Point mutations of a nanobody modelled against prefoldin subunit beta

The nanobody covers a surface formed by two helices and the extended N-terminal segment of prefoldin subunit beta from Euryarchaeota. The helices, one from near each end of the target chain, present leucines and isoleucines bordered by glutamines, while the N-terminal segment offers backbone hydrogen bonds. All structures and outcomes here are computed rather than measured, with each mutation's effect inferred from how a structure prediction rates the interface.

Target sequence: MSGQIPPQLQNQIMQLQQLQAQLQALQGQKIQLESMLRENEDALEELNKAKDDEIVYKSVGEILVKSTKDDAIKELVDKKETMNIRKQTLDRQEERLQKRLTQLQEQIQGILGGLGANQGEA

Starting nanobody sequence: QLQLVESGGGLVQAGGSLRLSCTASGSYPLAGWFRQGPGKEREFVAYILASGGLTYYADSVKGRFTISRDNAKNTLYLQMNSLKSEDTAVYYCAAIYEPYSSLYMVWGKGTRVTVSS

Folding the sequences together gives this model.
Amino acid sequence: MSGQIPPQLQNQIMQLQQLQAQLQALQGQKIQLESMLRENEDALEELNKAKDDEIVYKSVGEILVKSTKDDAIKELVDKKETMNIRKQTLDRQEERLQKRLTQLQEQIQGILGGLGANQGEA
Amino acid sequence: QLQLVESGGGLVQAGGSLRLSCTASGSYPLAGWFRQGPGKEREFVAYILASGGLTYYADSVKGRFTISRDNAKNTLYLQMNSLKSEDTAVYYCAAIYEPYSSLYMVWGKGTRVTVSS
């Protein structure tokens, strides 16, 4: 037994698919950011081992720019702070999407429950 | 056309376990299980979203039943543990599939589960 589903349920299933895709994309962004944070922390660890007068280079796009140990550390610390703020934003967005997903799941279950009850009566 | 065939039903003692299977002839964005007990309306049990494996359960089975799918085999599963007499029902596989732009709901013929005390 089959039939075209009501437009409301059709729309909600499409929204559920969209929310799941958004959550997966956001989770991918978090993984990328965590990789960048690890790379930053590794660089800071190595810079702290370097001698005070050691010449260092930072990557700016496709080029390397000469810098000092102190300037490189300051820049990496500032970048780490910026990335941590972005991580907090992504965590909040993930929480909001998860709540919307749960609410939509409950709505879909309610409609599916009604459809199941009507099928059993017919 | 999408066809759904359930299997795995049978007689089991309370506290026991049973796994239901539902083989589909095609792909579907959402699929699930319903059940109809003696003298009752057909009720929702669980559903699973094709992408990402997102699941949702009725309160009466949460923690005891697990829905899963094997996309390679186009097969939907319902693992039922800690079975109770009130789980006695005909279990129906259902799927929402998307031929072109329209969504359709399709039902299987059902498989009977009897839980004895």
């Amino acid at each position: 037994m089959s039939g075209q589903i009501p437009p409301q349920l059709q729309n909600q299933i499409m929204q559920l698919q969209q929310l799941q895709a958004q959550l997966q994309a956001l989770q991918g962004q978090k993984i990328q950011l965590e990789s960048m944070l690890r790379e930053n922390e590794d660089a800071l660890e190595e810079l702290n081992k370097a001698k005070d007068d050691e010449i260092v280079y930072k990557s700016v796009g496709e080029i390397l720019v000469k810098s000092t140990k102190d300037d490189a550390i300051k820049e990496l610390v500032d970048k780490k702070e910026t990335m941590n703020i972005r991580k907090q934003t992504l965590d909040r967005q993930e929480e909001r999407l998860q709540k919307r997903l749960t609410q939509l799941q409950e709505q879909i279950q309610g409609i599916l429950g009604g459809l199941g009850a009507n099928q059993g009566e017919a | 056309q999408l066809q759904l065939v359930e299997s795995g039903g049978g007689l089991v003692q309370a506290g026991g376990s049973l796994r239901l299977s539902c083989t589909a002839s095609g792909s579907y964005p959402l699929a699930g299980w319903f059940r109809q007990g003696p003298g009752k309306e057909r009720e929702f049990v669980a559903y699973i979203l094709a992408s990402g494996g997102l699941t949702y359960y009725a309160d009466s089975v949460k923690g005891r039943f697990t829905i899963s799918r094997d996309n390679a085999k186009n097969t939907l599963y319902l693992q039922m543990n800690s079975l109770k007499s009130e789980d006695t029902a005909v279990y129906y596989c259902a799927a929402i599939y998307e031929p072109y732009s329209s969504l359709y709901m399709v039902w299987g013929k059902g498989t009977r589960v009897t839980v004895s005390s």

Numbering is sequential along each chain and follows no antibody scheme. Each trial makes one mutation in the working design, the best-ranked nanobody up to that point.

1. Leu54Thr lowers computed binding. Leu54 rests against target Leu16, Leu101 and Gln105, bridging the two helices. The variant cannot be placed reliably, so its contacts are unknown, but the shorter, more polar threonine probably spans this gap less well.

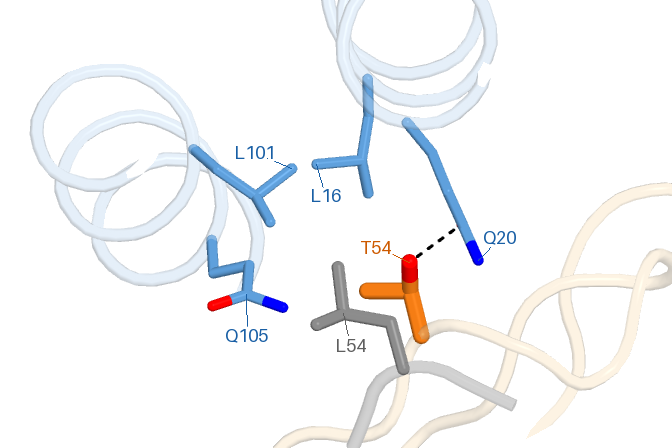
Leu54Thr is shown with target Leu16, Gln20, Leu101 and Gln105, with the old side chain in gray, the new one in orange and target residues in blue. Throughout, dashed lines are the polar contacts of just the one model drawn; some don't hold up in repeat predictions, and the text doesn't count them.

2. With Leu49Asp, computed binding goes down. Leu49 lies on target Leu16 and Gln17 in the N-terminal helix. No dependable structure emerges for the variant, though burying a carboxylate beside a leucine would be expected to cost favorable interactions with water.

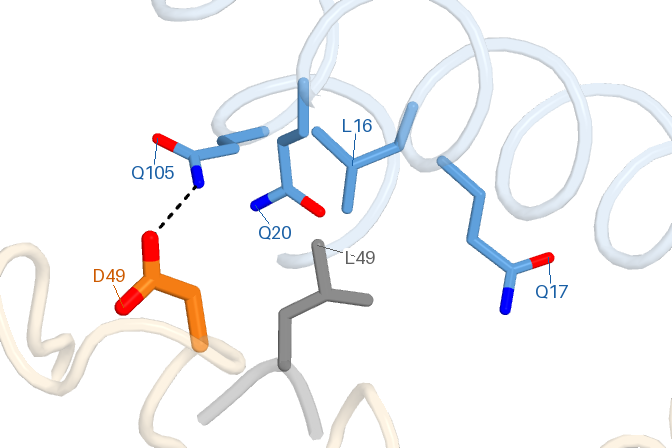
Leu49Asp is shown with target Leu16, Gln17, Gln20 and Gln105.

3. Ile96Ser reduces computed binding. Ile96 touches target Ile5, in the loop between the N-terminal strand and the helix. The variant's pose is uncertain, but a small hydroxyl-bearing side chain is unlikely to replace this hydrophobic contact.

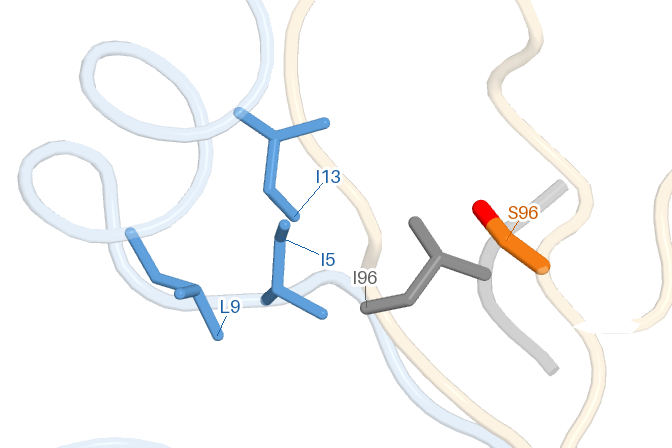
Ile96Ser is laid onto the working design's pose, with target Ile5, Leu9 and Ile13.

4. Computed binding falls with Leu49Phe. Whether the ring keeps leucine's contacts with target Leu16 and Gln17 is unresolved. Since both a charged and an aromatic replacement fare worse, the position seems to depend on leucine's size and shape as well as its hydrophobicity.

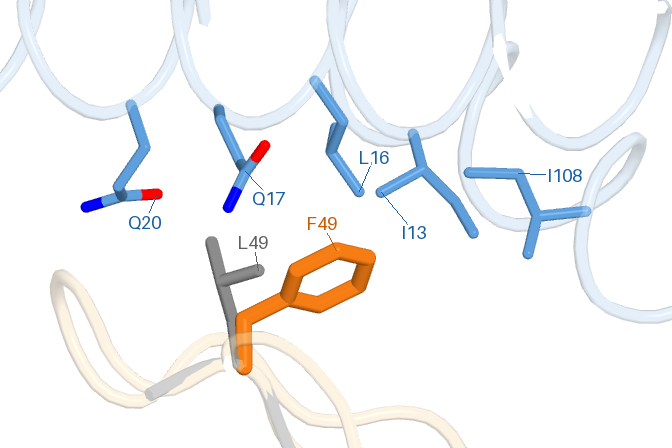
Leu49Phe is shown with target Ile13, Leu16, Gln17, Gln20 and Ile108.

5. Tyr47Leu brings computed binding down. Tyr47 covers target Ile108 and Leu112 on the C-terminal helix. The leucine variant has no reliable placement, and its side chain, although nonpolar, may lack the reach and broad face of the ring.

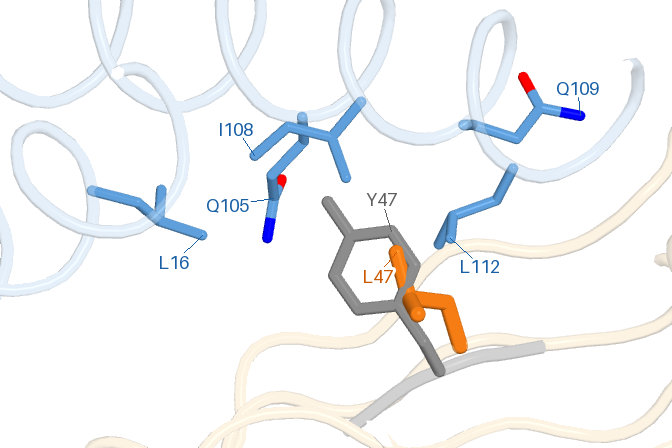
Tyr47Leu is shown with target Leu16, Gln105, Ile108, Gln109 and Leu112.

6. Tyr56Val raises computed binding and enters the working design. Tyrosine lies against target Gln105, Glu106 and Gln109, whereas valine meets only the two glutamines. A hydrogen bond from the backbone of binder Thr55 to target Gln105 also disappears, so these contacts alone do not explain the gain. The compact valine may let its neighbors settle differently, since binder Tyr47 now hydrogen bonds to the backbone of target Gln105.

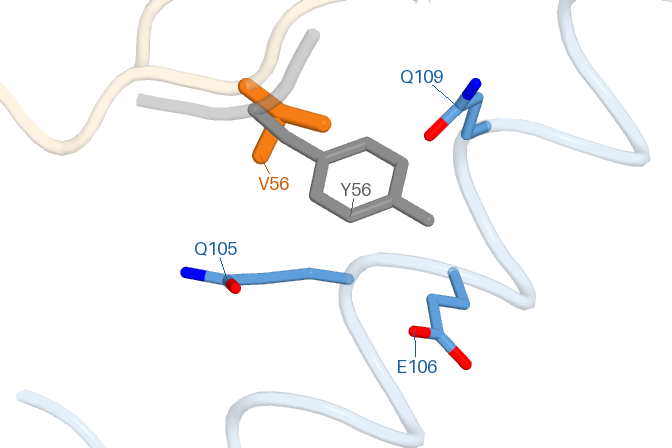
Tyr56Val is shown with target Gln105, Glu106 and Gln109.

7. Computed binding goes down with Tyr47Ser. Besides its hydrogen bond, Tyr47 now contacts target Ile108, Gln109 and Leu112. The variant's geometry is undetermined, but serine has no ring and probably holds its hydroxyl too far from the target backbone.

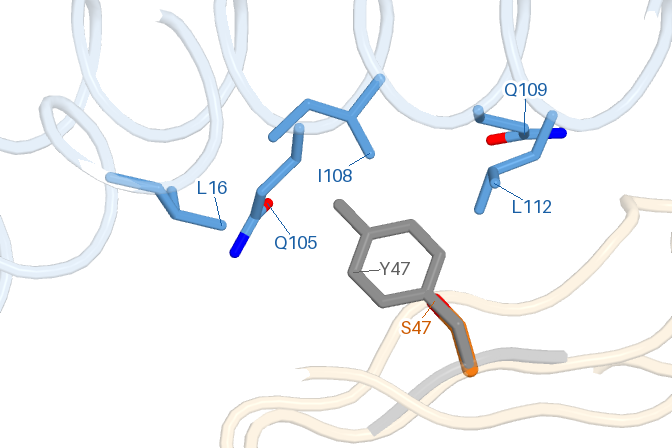
Tyr47Ser is laid onto the working design's pose, with target Leu16, Gln105, Ile108, Gln109 and Leu112.

8. Met105Ala lowers computed binding sharply. Binder Met105 makes a backbone-to-backbone hydrogen bond with target Gly3 and touches target Leu115, linking the N-terminal strand to the C-terminal helix. The variant yields no trustworthy pose. Alanine could in principle keep the hydrogen bond, which points to the lost side-chain bulk as the cause.

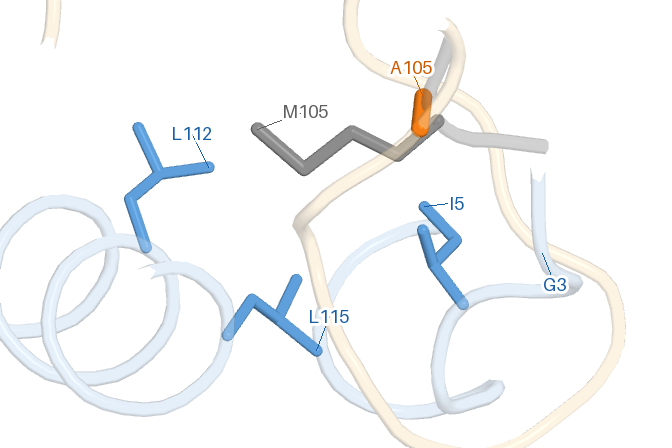
Met105Ala is laid onto the working design's pose, with target Gly3, Ile5, Leu112 and Leu115.

9. Tyr47Arg produces a large drop in computed binding. Arginine is long and can donate hydrogen bonds, but it would bring a charge to where tyrosine covers target Ile108 and Leu112. This mismatch is a plausible explanation, although the variant is not placed with confidence.

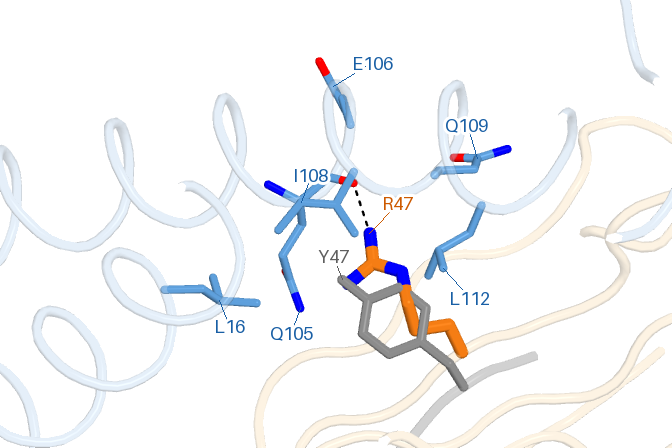
Tyr47Arg is shown with target Leu16, Gln105, Glu106, Ile108, Gln109 and Leu112.

10. With Val56Leu, computed binding declines. Valine fits against target Gln105 and Gln109, while leucine's contacts cannot be assigned. Valine outranks both larger residues tried here, suggesting that a short, beta-branched side chain suits this stretch of helix.

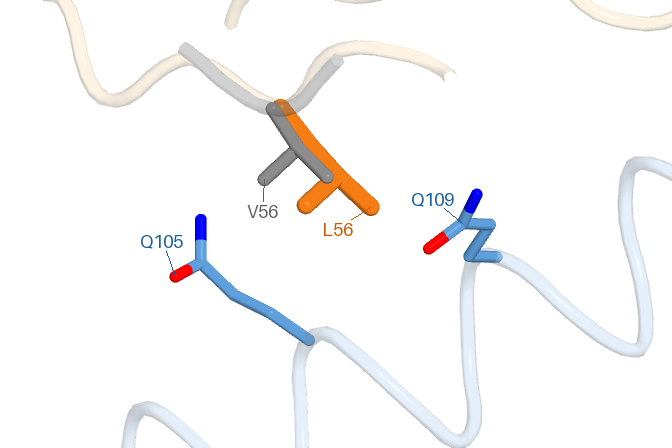
Val56Leu is shown with target Gln105 and Gln109.

11. Computed binding falls steeply with Met105Glu. The prediction leaves open whether methionine's contacts with target Gly3 and Leu115 survive. Glutamate has much of the length that alanine lacks but ends in a charge, so the two results together suggest a need for nonpolar bulk.

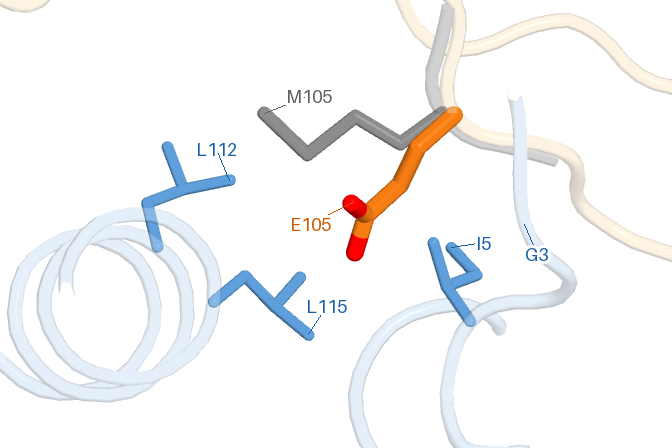
Met105Glu is laid onto the working design's pose, with target Gly3, Ile5, Leu112 and Leu115.

12. Leu30Glu sends computed binding far down. Leu30 sits on target Ile13, part of the hydrophobic face of the N-terminal helix. The variant has no settled pose, but isoleucine offers nothing to stabilize a carboxylate, which likely accounts for the loss.

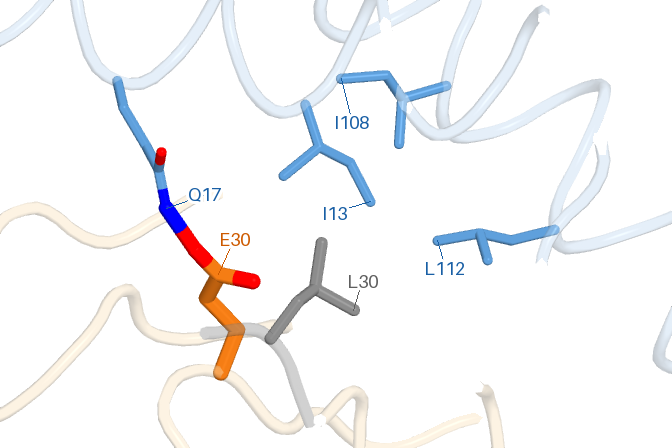
Leu30Glu is shown with target Ile13, Gln17, Ile108 and Leu112.

13. Tyr47Gln greatly reduces computed binding. An amide could in principle replace tyrosine's hydrogen bond to the backbone of target Gln105, yet it would be a poor cover for target Ile108 and Leu112. No reliable structure tests this reading, but the result shows that a neutral replacement can also be very costly here.

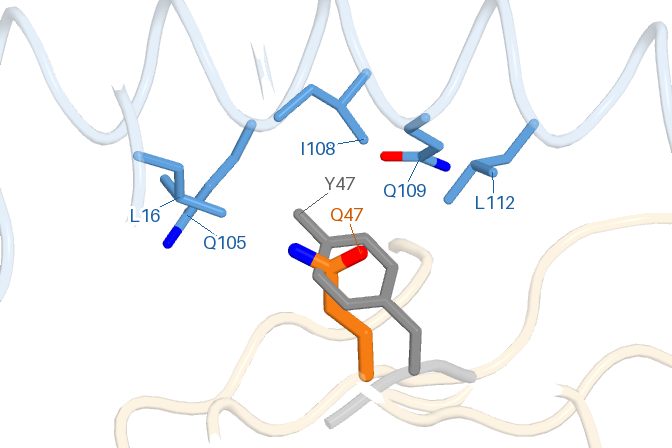
Tyr47Gln is shown with target Leu16, Gln105, Ile108, Gln109 and Leu112.

14. Computed binding goes up with Leu103Met, which joins Val56 in the working design. Methionine keeps leucine's backbone pairing with target Ile5 and its packing against target Ile5 and Gln10. It also reaches target Ile13, and its backbone gains a hydrogen bond to Gln10. The longer, flexible side chain appears to fit this junction of loop and helix well enough to offset a lost contact between binder Met105 and target Leu115.

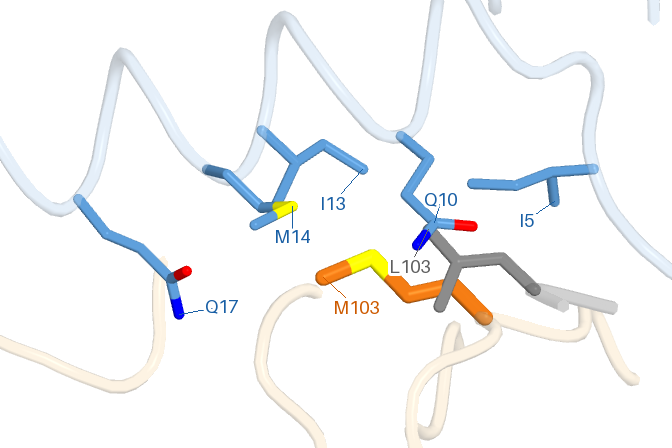
Leu103Met is shown with target Ile5, Gln10, Ile13, Met14 and Gln17.

15. Ser51Lys leaves computed binding about level and is not carried forward. Serine only grazes target Gln17 and Gln20, and lysine only grazes Gln20. At this edge of the interface, the charge can probably remain in solvent.

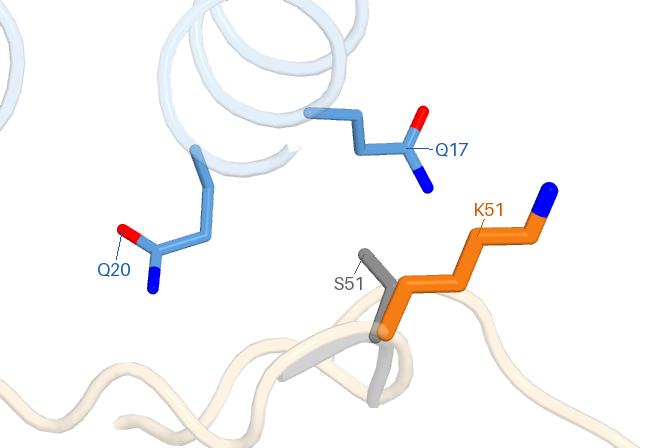
Ser51Lys is shown with target Gln17 and Gln20.

16. With Ile96Tyr, computed binding drops a long way. In the working design, Ile96 contacts both Ile5 and Ile13 of the target. The variant's arrangement is uncertain, but tyrosine may be too bulky for this space. Together with the serine result, this suggests a site suited to a medium-sized aliphatic residue.

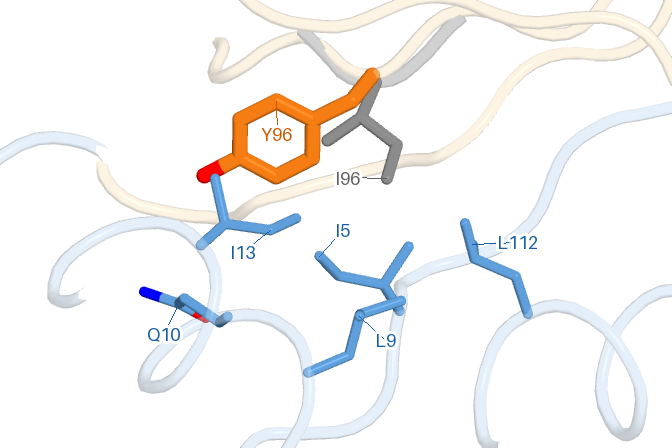
Ile96Tyr is shown with target Ile5, Leu9, Gln10, Ile13 and Leu112.

17. Pro29Val increases computed binding and is kept in the working design. Both residues make only glancing contact with target Ile13 and Gln17, so the contacts do not account for the gain. Removing proline's backbone constraint might help the loop position the adjacent binder Leu30.

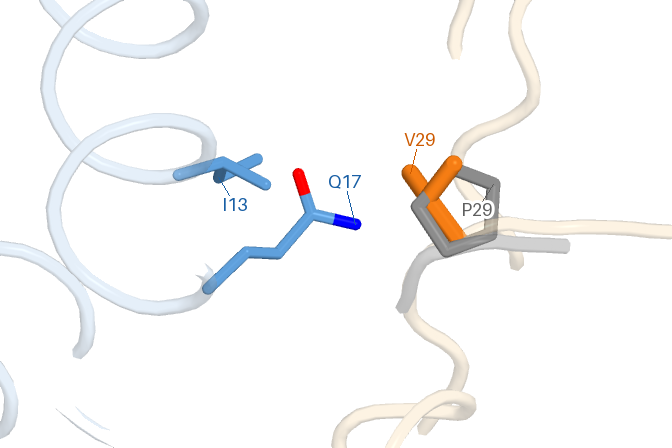
Pro29Val is shown with target Ile13 and Gln17.

18. Tyr47Phe takes computed binding down. Phenylalanine still covers target Ile108 and Leu112 and adds Leu16, but it loses the contact with Gln109 and the hydrogen bond to the Gln105 backbone. Binder Trp107 also parts from target Gly116. Because the two side chains differ only by a hydroxyl, that group appears to contribute beyond what the ring provides.

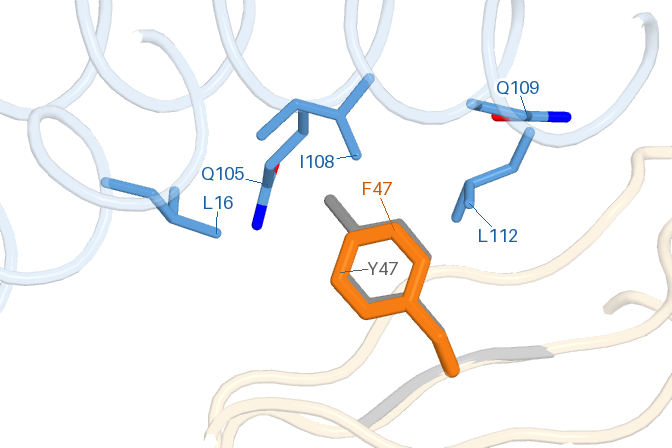
Tyr47Phe is shown with target Leu16, Gln105, Ile108, Gln109 and Leu112.

The best design of the series carries Pro29Val, Tyr56Val and Leu103Met. Its computed binding is far above that of the starting nanobody, and its interface is predicted with moderate confidence.

Final nanobody sequence: QLQLVESGGGLVQAGGSLRLSCTASGSYVLAGWFRQGPGKEREFVAYILASGGLTVYADSVKGRFTISRDNAKNTLYLQMNSLKSEDTAVYYCAAIYEPYSSMYMVWGKGTRVTVSS

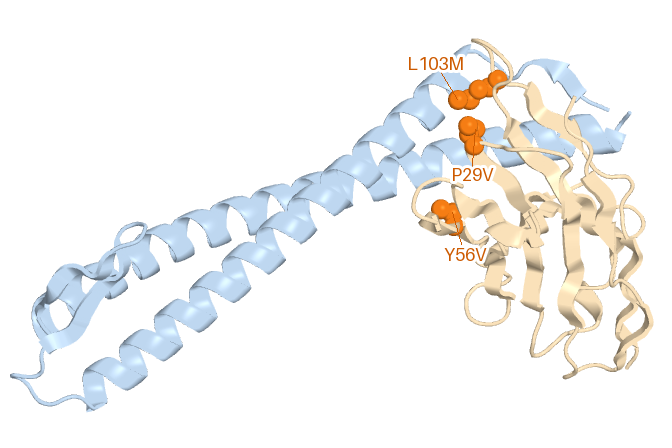
The final complex is shown with the target in pale blue, the binder in pale orange and the side chains from Pro29Val, Tyr56Val and Leu103Met as orange spheres.

Against this target, the predictions favor a binder that covers the hydrophobic face of both helices and pairs with the N-terminal segment. The pairing runs from the backbones of binder Met103, Met105 and Trp107 to target Ile5, Gly3 and Met1, respectively. Side chains matter along this stretch too, with long, nonpolar methionine preferred at both 103 and 105. Medium-sized aliphatic residues are favored at binder Leu30, Leu49, Leu54 and Ile96, which together cover target Ile5, Ile13, Leu16 and Leu101.

On the C-terminal helix, binder Tyr47 outranks every replacement tried, offering a ring to target Ile108 and Leu112 and a hydroxyl to the target backbone. Binder Phe34 and Phe44 also cover target Leu112, although neither is varied. Valine is preferred at binder position 56 and, for less evident reasons, at 29.

The predictions disfavor the charged residues tried at binder positions 30, 47, 49 and 105, smaller or more polar ones at 47, 54, 96 and 105, and added bulk at 49, 56 and 96. The only new charge tolerated is lysine at position 51, on the rim of the interface.